# Designing a nanobody against a bacterial tRNA methyltransferase

The target was a bacterial tRNA (cytidine(34)-2'-O)-methyltransferase, an enzyme that methylates the ribose at the wobble position of certain tRNAs.

Target sequence: MFHLALYHPEIPPNTGNIGRLCLGIGAALHVVHPIAFSMSDKAVRRAGLDYWKHVTIMEHDNEEAFWSWAHGRRVHLYSTHGKHPYTCCKYQKGDVLLFGRETLGLPKALIAEKSAWRIPFTGPIRSLNLSNAVSVVAYEALQQIQPALFTEEP

Starting nanobody (VHH): QVQLQESGGGLVQAGGSLRLSCAASGGTLSNYNMGWFRQAPGKEREFVAASNGSGDNTYYADSVRGRFTISRDNAKNTVYLEMNSLKPEDTAVYYCAANEAKYGTRLGTRGYDFWGQGTQVTVSS

The site centred on a target strand running from Thr56 to Glu59. Around it lay Arg45, Trp52 and Lys53 in helices, and His33, Ser40, Val55 and Asp61 in loops. The nanobody's CDR3 ran alongside the strand, hydrogen-bonding backbone to backbone, while CDR2 reached the target's Thr56.

All structures and binding verdicts here were computed, not measured. Numbering is sequential along each chain and follows no antibody scheme. Each trial mutated the incumbent, meaning the best nanobody so far.

## CDR3 and CDR2 along the target strand

Trial 1 combined Arg106→Leu, Leu107→Val and Gly111→Ser, and was predicted to bind far worse. The variant could not be placed reliably on the target. Arg106 had lain against the target's Ile57 and formed a salt bridge with its Glu59, which leucine cannot do. That was a plausible cost, but the three mutations could not be separated.

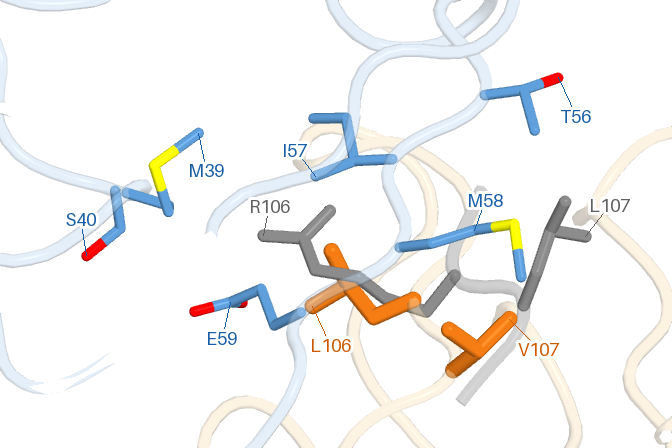
Arg106→Leu and Leu107→Val near target Thr56 to Glu59, with old side chains in gray, new ones in orange and target residues in blue. Here and below, any dashes link polar atoms that lie close in one sampled model; the description keeps to bonds found in a majority of the models.

With Tyr59→Trp and Arg110→Tyr in trial 2, predicted affinity was much lower, and no dependable complex emerged. The nanobody's Tyr59 had hydrogen-bonded to target Thr56, while Arg110 had rested on target His33 and Glu59 and paired with Asp61. The variant gave up a hydroxyl at one position and a positive charge at the other, and either could have mattered.

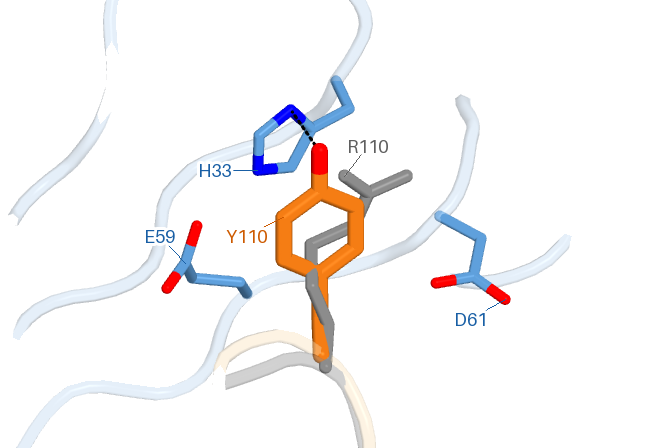
Arg110→Tyr beside target His33, Glu59 and Asp61.

Trial 3 tested Gly111→Ser alone, and it came out far behind in the prediction, without a settled binding mode. The glycine had only grazed target Glu59, so contacts did not explain the loss. The loop may have needed glycine's backbone freedom or small size. This mutation could by itself have accounted for trial 1.

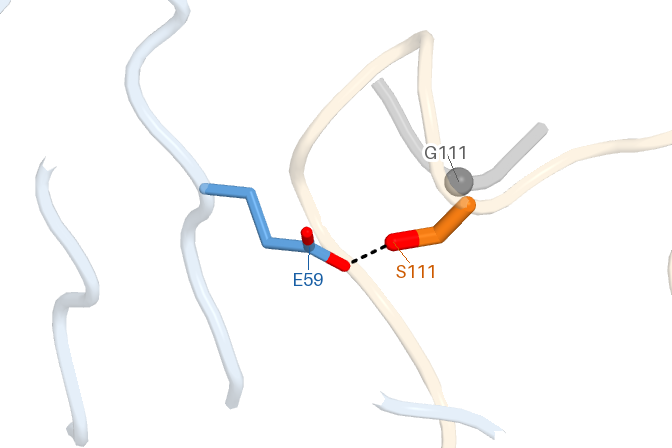
Gly111→Ser near target Glu59.

Gly104→Thr, in trial 4, was predicted to be very harmful and left the docking uncertain. Gly104 had sat in faint contact with target Trp52, Lys53, Val55 and Ile57. A beta-branched side chain probably crowded that spot or strained the loop just before it joined the strand.

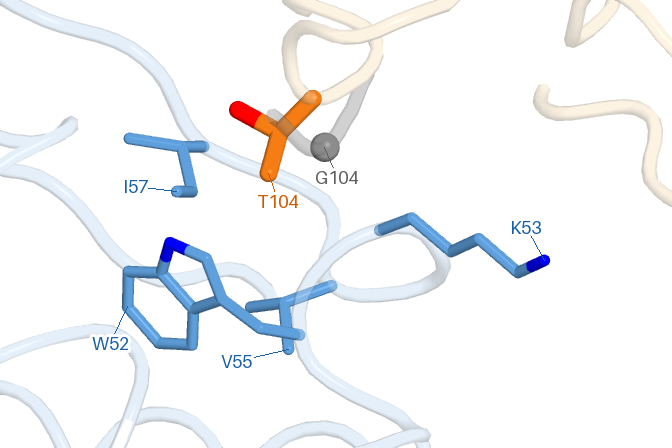
Gly104→Thr among target Trp52, Lys53, Val55 and Ile57.

Trial 5 paired Tyr59→Ser with Leu107→Ile and was predicted to bind better, becoming the incumbent. Ser59 lost the tyrosine's hydrogen bond and hardly reached target Thr56. Ile107 kept the backbone bond to target Ile57 and the contact with Thr56, and also reached Met58. Elsewhere, Arg110 gained a hydrogen bond to target His33. Isoleucine favors strand geometry, which may have helped, although neither mutation was tested alone.

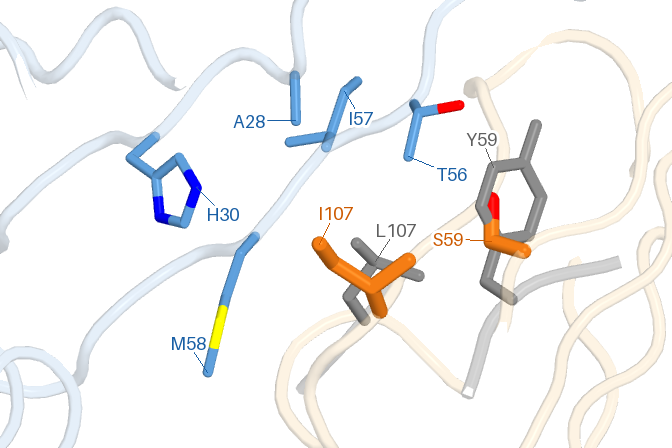
Leu107→Ile and Tyr59→Ser near target Thr56, Ile57 and Met58.

## The helical flank and the acidic patch

In trial 6, Tyr103→His, Gly104→Leu and Arg106→Leu made a far poorer predicted binder, with no trustworthy placement. Tyr103 had leaned on target Ser40 and Arg45, and histidine offered a smaller ring. The variant also added bulk at position 104 and removed the salt bridge to target Glu59, so there were several suspects.

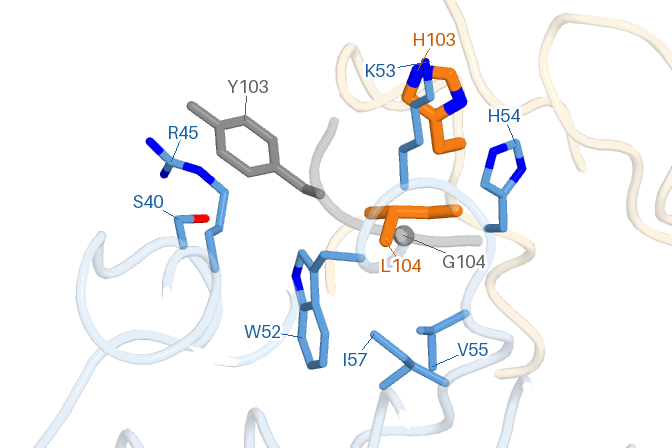
Tyr103→His and Gly104→Leu, overlaid on the incumbent's pose, near target Ser40, Arg45 and Trp52.

Trial 7 made only Arg110→Val, and predicted affinity fell sharply. The complex no longer took a reliable shape. Arginine had touched target His33 and Glu59, hydrogen-bonded to the former and formed a salt bridge with Asp61. Short, nonpolar valine could supply neither polar bond, suggesting that this acidic patch called for reach and positive charge.

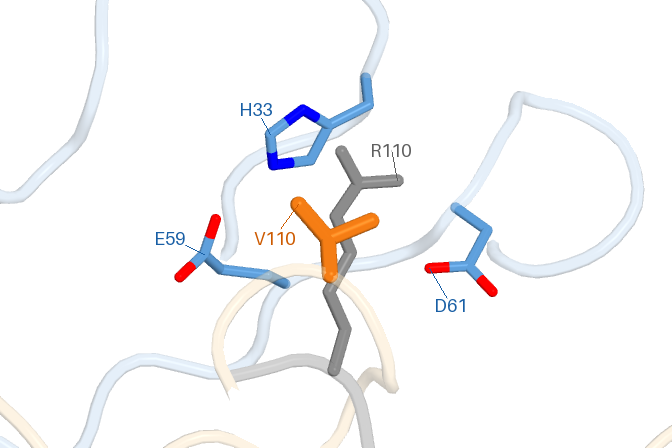
Arg110→Val beside target His33, Glu59 and Asp61.

Asn57→Val, Gly104→Arg and Arg106→Ser together were predicted to bind much worse in trial 8, and their contacts could not be read with confidence. The nanobody's Asn57 had hydrogen-bonded to the backbone of target His54, which a valine side chain cannot do. An arginine at 104 evidently did not make up for the changes around it.

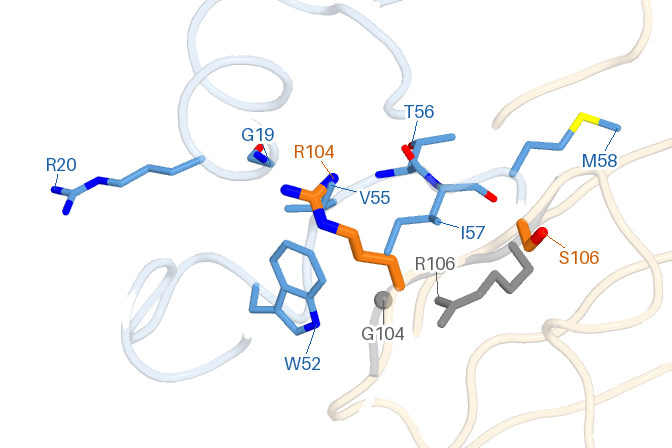
Arg106→Ser and Gly104→Arg, overlaid on the incumbent's pose, near target Arg20, Trp52 and Ile57.

Trial 9 introduced Tyr103→Phe, Gly104→Asp and Ile107→Glu, and finished far behind in the prediction, lacking a credible pose. Phenylalanine kept the ring at 103, but the other mutations put acids by target Trp52 and Val55 and over Thr56 and Met58. Shielding those charges from water would probably have been costly.

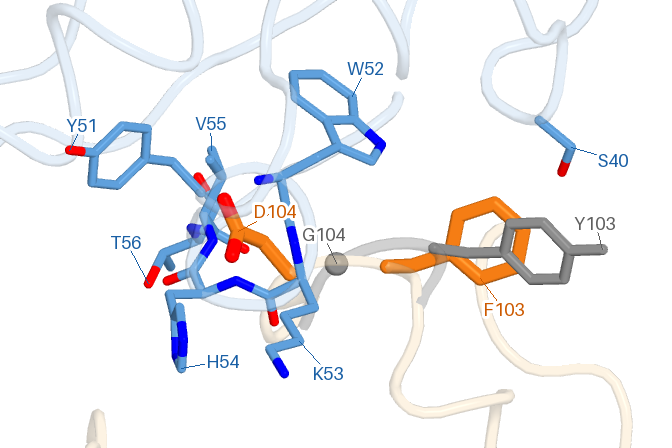
Tyr103→Phe and Gly104→Asp, overlaid on the incumbent's pose, near target Ser40, Trp52 and Lys53.

For Tyr103→Arg, Arg106→Val and Gly111→Pro in trial 10, predicted affinity was far lower and the binding mode unresolved. Arg103 would have brought a like charge toward target Arg45, and Val106 could not pair with target Glu59. Gly111 had no consistent target contact, but proline would have stiffened the loop there.

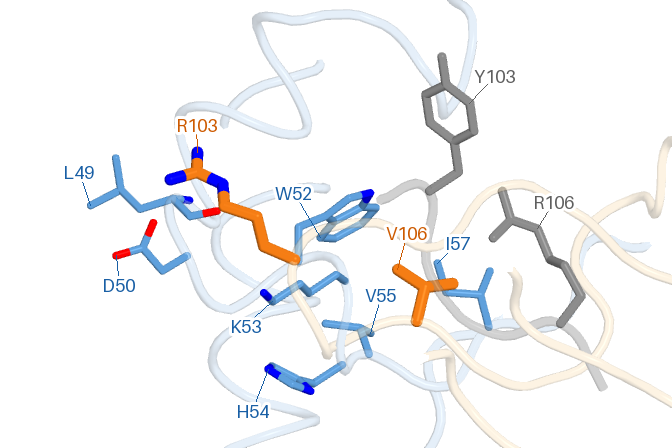
Tyr103→Arg and Arg106→Val, overlaid on the incumbent's pose, near target Trp52, Lys53 and Ile57.

Trial 11, Arg106→Glu with Arg110→Tyr, was predicted to be strongly harmful and gave no convincing complex. The arginines had paired with target Glu59 and Asp61 respectively. Both positive charges were gone, and the new acid at 106 would likely have been repelled.

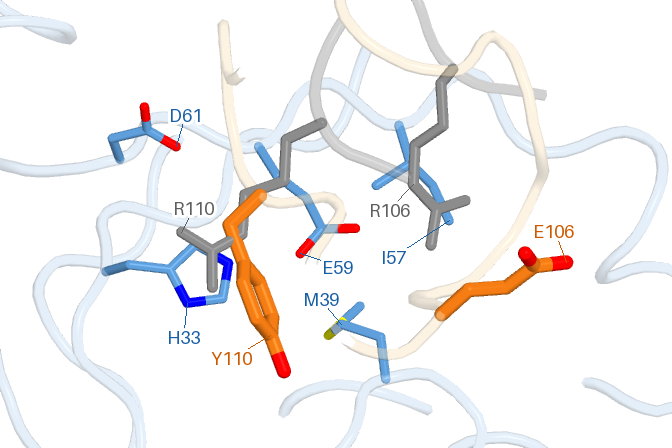
Arg110→Tyr and Arg106→Glu near target His33, Glu59 and Asp61.

## Side chains over the strand and its edges

Trial 12 changed only Thr105→Phe, which was predicted to bind far better and became the incumbent. Threonine had contributed backbone hydrogen bonds to target Val55 and Ile57. Phenylalanine kept them and laid its side chain against target Thr56. The nanobody's Asn57 also gained a hydrogen bond to Thr56, and Tyr103 a backbone hydrogen bond to target Trp52. The ring plausibly covered the paired strands and steadied its neighbours.

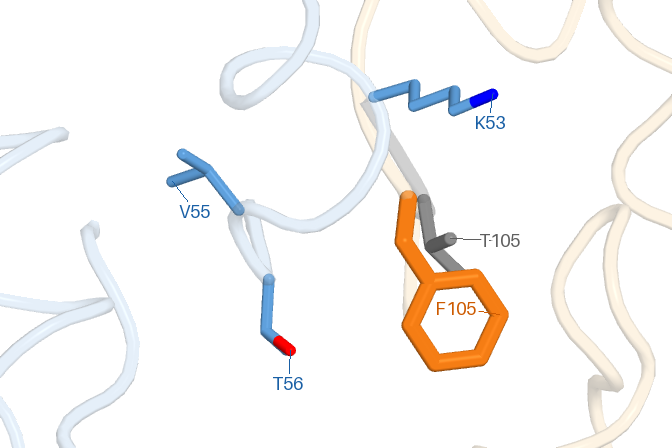
Thr105→Phe near target Lys53, Val55 and Thr56.

Phe105→Met and Arg106→Leu, in trial 13, came out far behind in the prediction. Met105 preserved the backbone pairing but lost target Thr56. Leu106 still touched target Ile57, without the salt bridge to Glu59. Tyr103 also lost its contact with target Arg45 and its bond to Trp52. Backbone pairing alone was apparently not enough.

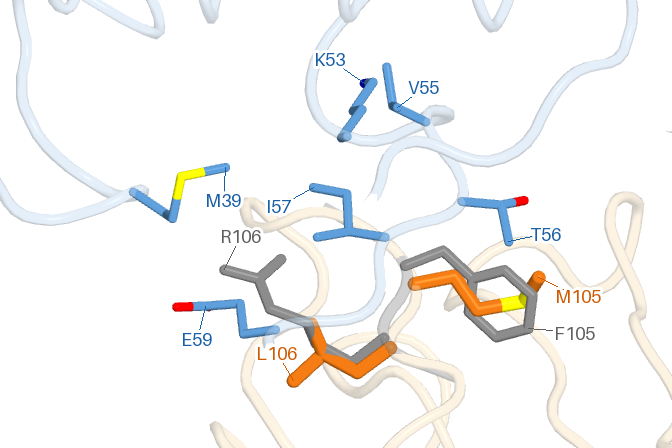
Phe105→Met and Arg106→Leu near target Thr56, Ile57 and Glu59.

Trial 14 tried Gly111→Ser on this newer incumbent, and predicted affinity was much lower. This time the complex was interpretable: serine gained a hydrogen bond to target Glu59, but Ile107 came away from target Thr56. The new bond may have come at the price of distorting the loop, consistent with trial 3.

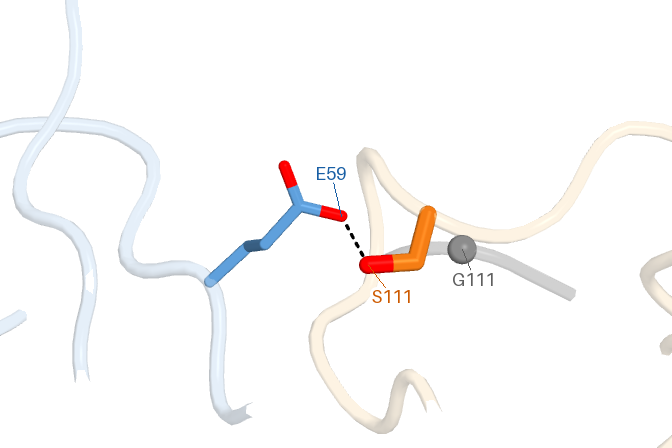
Gly111→Ser near target Glu59.

Lys102→Arg, Phe105→Tyr and Arg110→Phe made trial 15 a much poorer predicted binder. Arg102 stayed as peripheral as the lysine had been, and Tyr105 kept phenylalanine's contacts. Phe110 sat against target His33, Glu59 and Asp61, but lacked arginine's hydrogen bond to the histidine and salt bridges to the acids. Nanobody Asn57 lost its bond to target Thr56, and framework Asp62 its salt bridge to target Arg73. Given trial 7, position 110 was the likeliest cause.

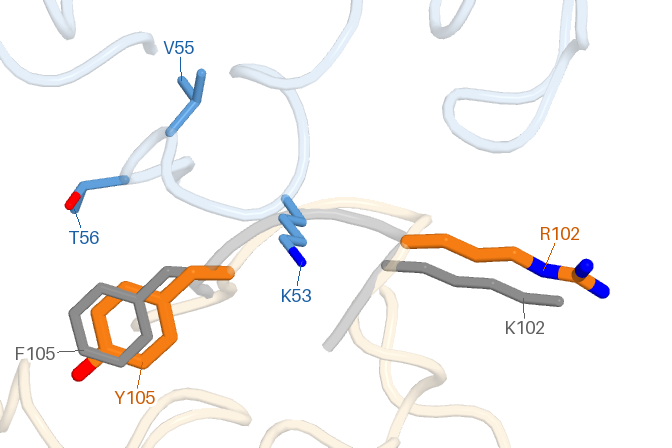
Phe105→Tyr and Lys102→Arg near target Lys53, Val55 and Thr56.

Trial 16 brought Gly104→Pro and Phe105→Leu, and was predicted to bind worse. Proline made firmer contact than glycine with target Trp52, Val55 and Ile57, and nanobody Asn57 regained its bond to the backbone of target His54. Leu105 kept the backbone pairing but missed target Thr56, while Tyr103 lost its hold on target Arg45 and Trp52. Those same losses had accompanied Met105, hinting that the aromatic ring supported this part of the loop.

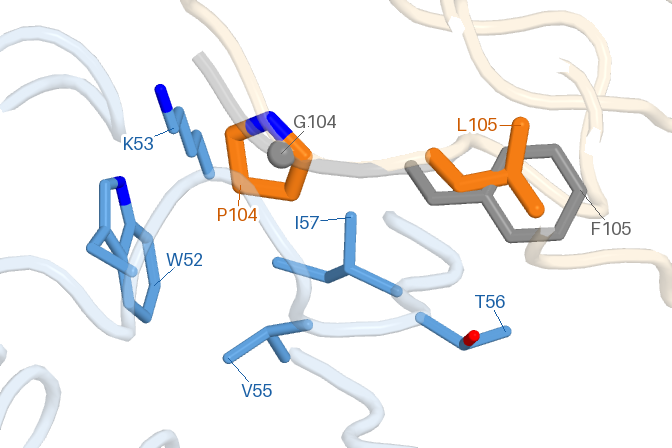
Phe105→Leu and Gly104→Pro near target Trp52, Val55, Thr56 and Ile57.

With Asn57→Gly, Gly104→Phe and Arg110→Thr, trial 17 was predicted to bind far worse and could not be docked with confidence. It removed the asparagine that had bonded to target Thr56 and the arginine that had served the acidic patch. It also put a large ring at position 104, so blame could not be assigned.

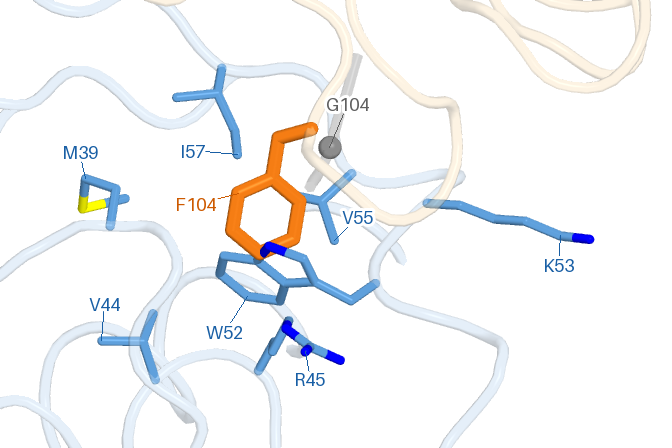
Gly104→Phe, overlaid on the incumbent's pose, near target Arg45, Trp52 and Ile57.

Trial 18 combined Ala101→Glu, Ile107→Val and Gly108→Ser, and came out ahead in the prediction, taking over as incumbent. Glu101 settled against target Lys53, which alanine had only brushed; the charges were complementary, though no salt bridge appeared. Val107 kept isoleucine's contacts. Where glycine had just skimmed target Met58, Ser108 touched Met58 and Glu59 and hydrogen-bonded to the latter's backbone. Arg106 also gained a bond to the backbone of target Met39.

There were costs: nanobody Asn57 lost its bond to target Thr56, Arg110 lost its salt bridge to target Glu59, and framework Glu44 came near the like-charged target Asp61. No single mutation could be credited with the net gain.

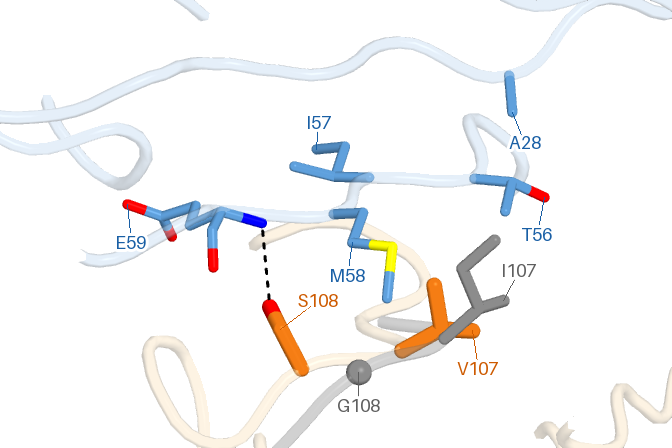
Ile107→Val and Gly108→Ser along target Thr56 to Glu59.

## The whole interface

The trial 18 design was the best overall, with a confidently modelled interface and far higher predicted affinity than the start. It carried Tyr59→Ser, Ala101→Glu, Thr105→Phe, Leu107→Val and Gly108→Ser.

Final nanobody: QVQLQESGGGLVQAGGSLRLSCAASGGTLSNYNMGWFRQAPGKEREFVAASNGSGDNTSYADSVRGRFTISRDNAKNTVYLEMNSLKPEDTAVYYCAANEEKYGFRVSTRGYDFWGQGTQVTVSS

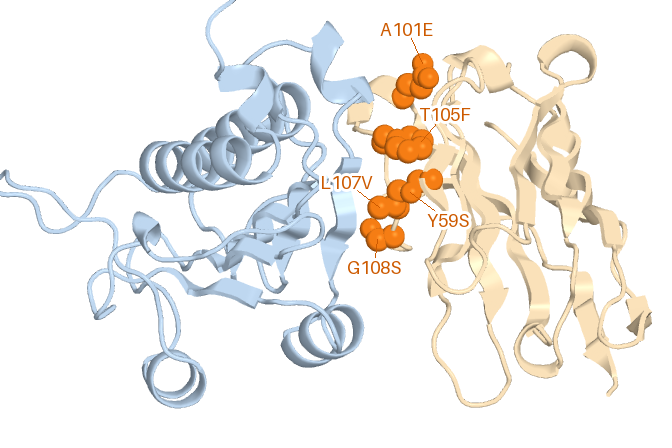
The final complex, with the target in pale blue, the nanobody in pale orange and side chains that differ from the start as orange spheres.

The predictions favored a CDR3 whose backbone, at positions 105 and 107, paired with target Val55 and Ile57. Over that pairing they favored phenylalanine at 105, covering target Thr56, and a branched hydrophobic residue, isoleucine or valine, at 107 against Thr56 and Met58.

On the acidic side, they favored arginine at 110 for target Asp61 and His33. Arginine at 106 for target Glu59 also looked valuable, though it was never changed alone. Framework Asp62 added a salt bridge to target Arg73. On the helical side, the best design kept Tyr103 against target Ser40 and Arg45. Its Glu101 by target Lys53 and Ser108 at the end of the strand were supported only as part of a combination.

The predictions argued against neutralizing or reversing those arginines, trading the ring at 105 for an aliphatic chain, and replacing Gly104 or Gly111. Both glycines made little contact with the target, yet every variant that changed either was a poorer predicted binder.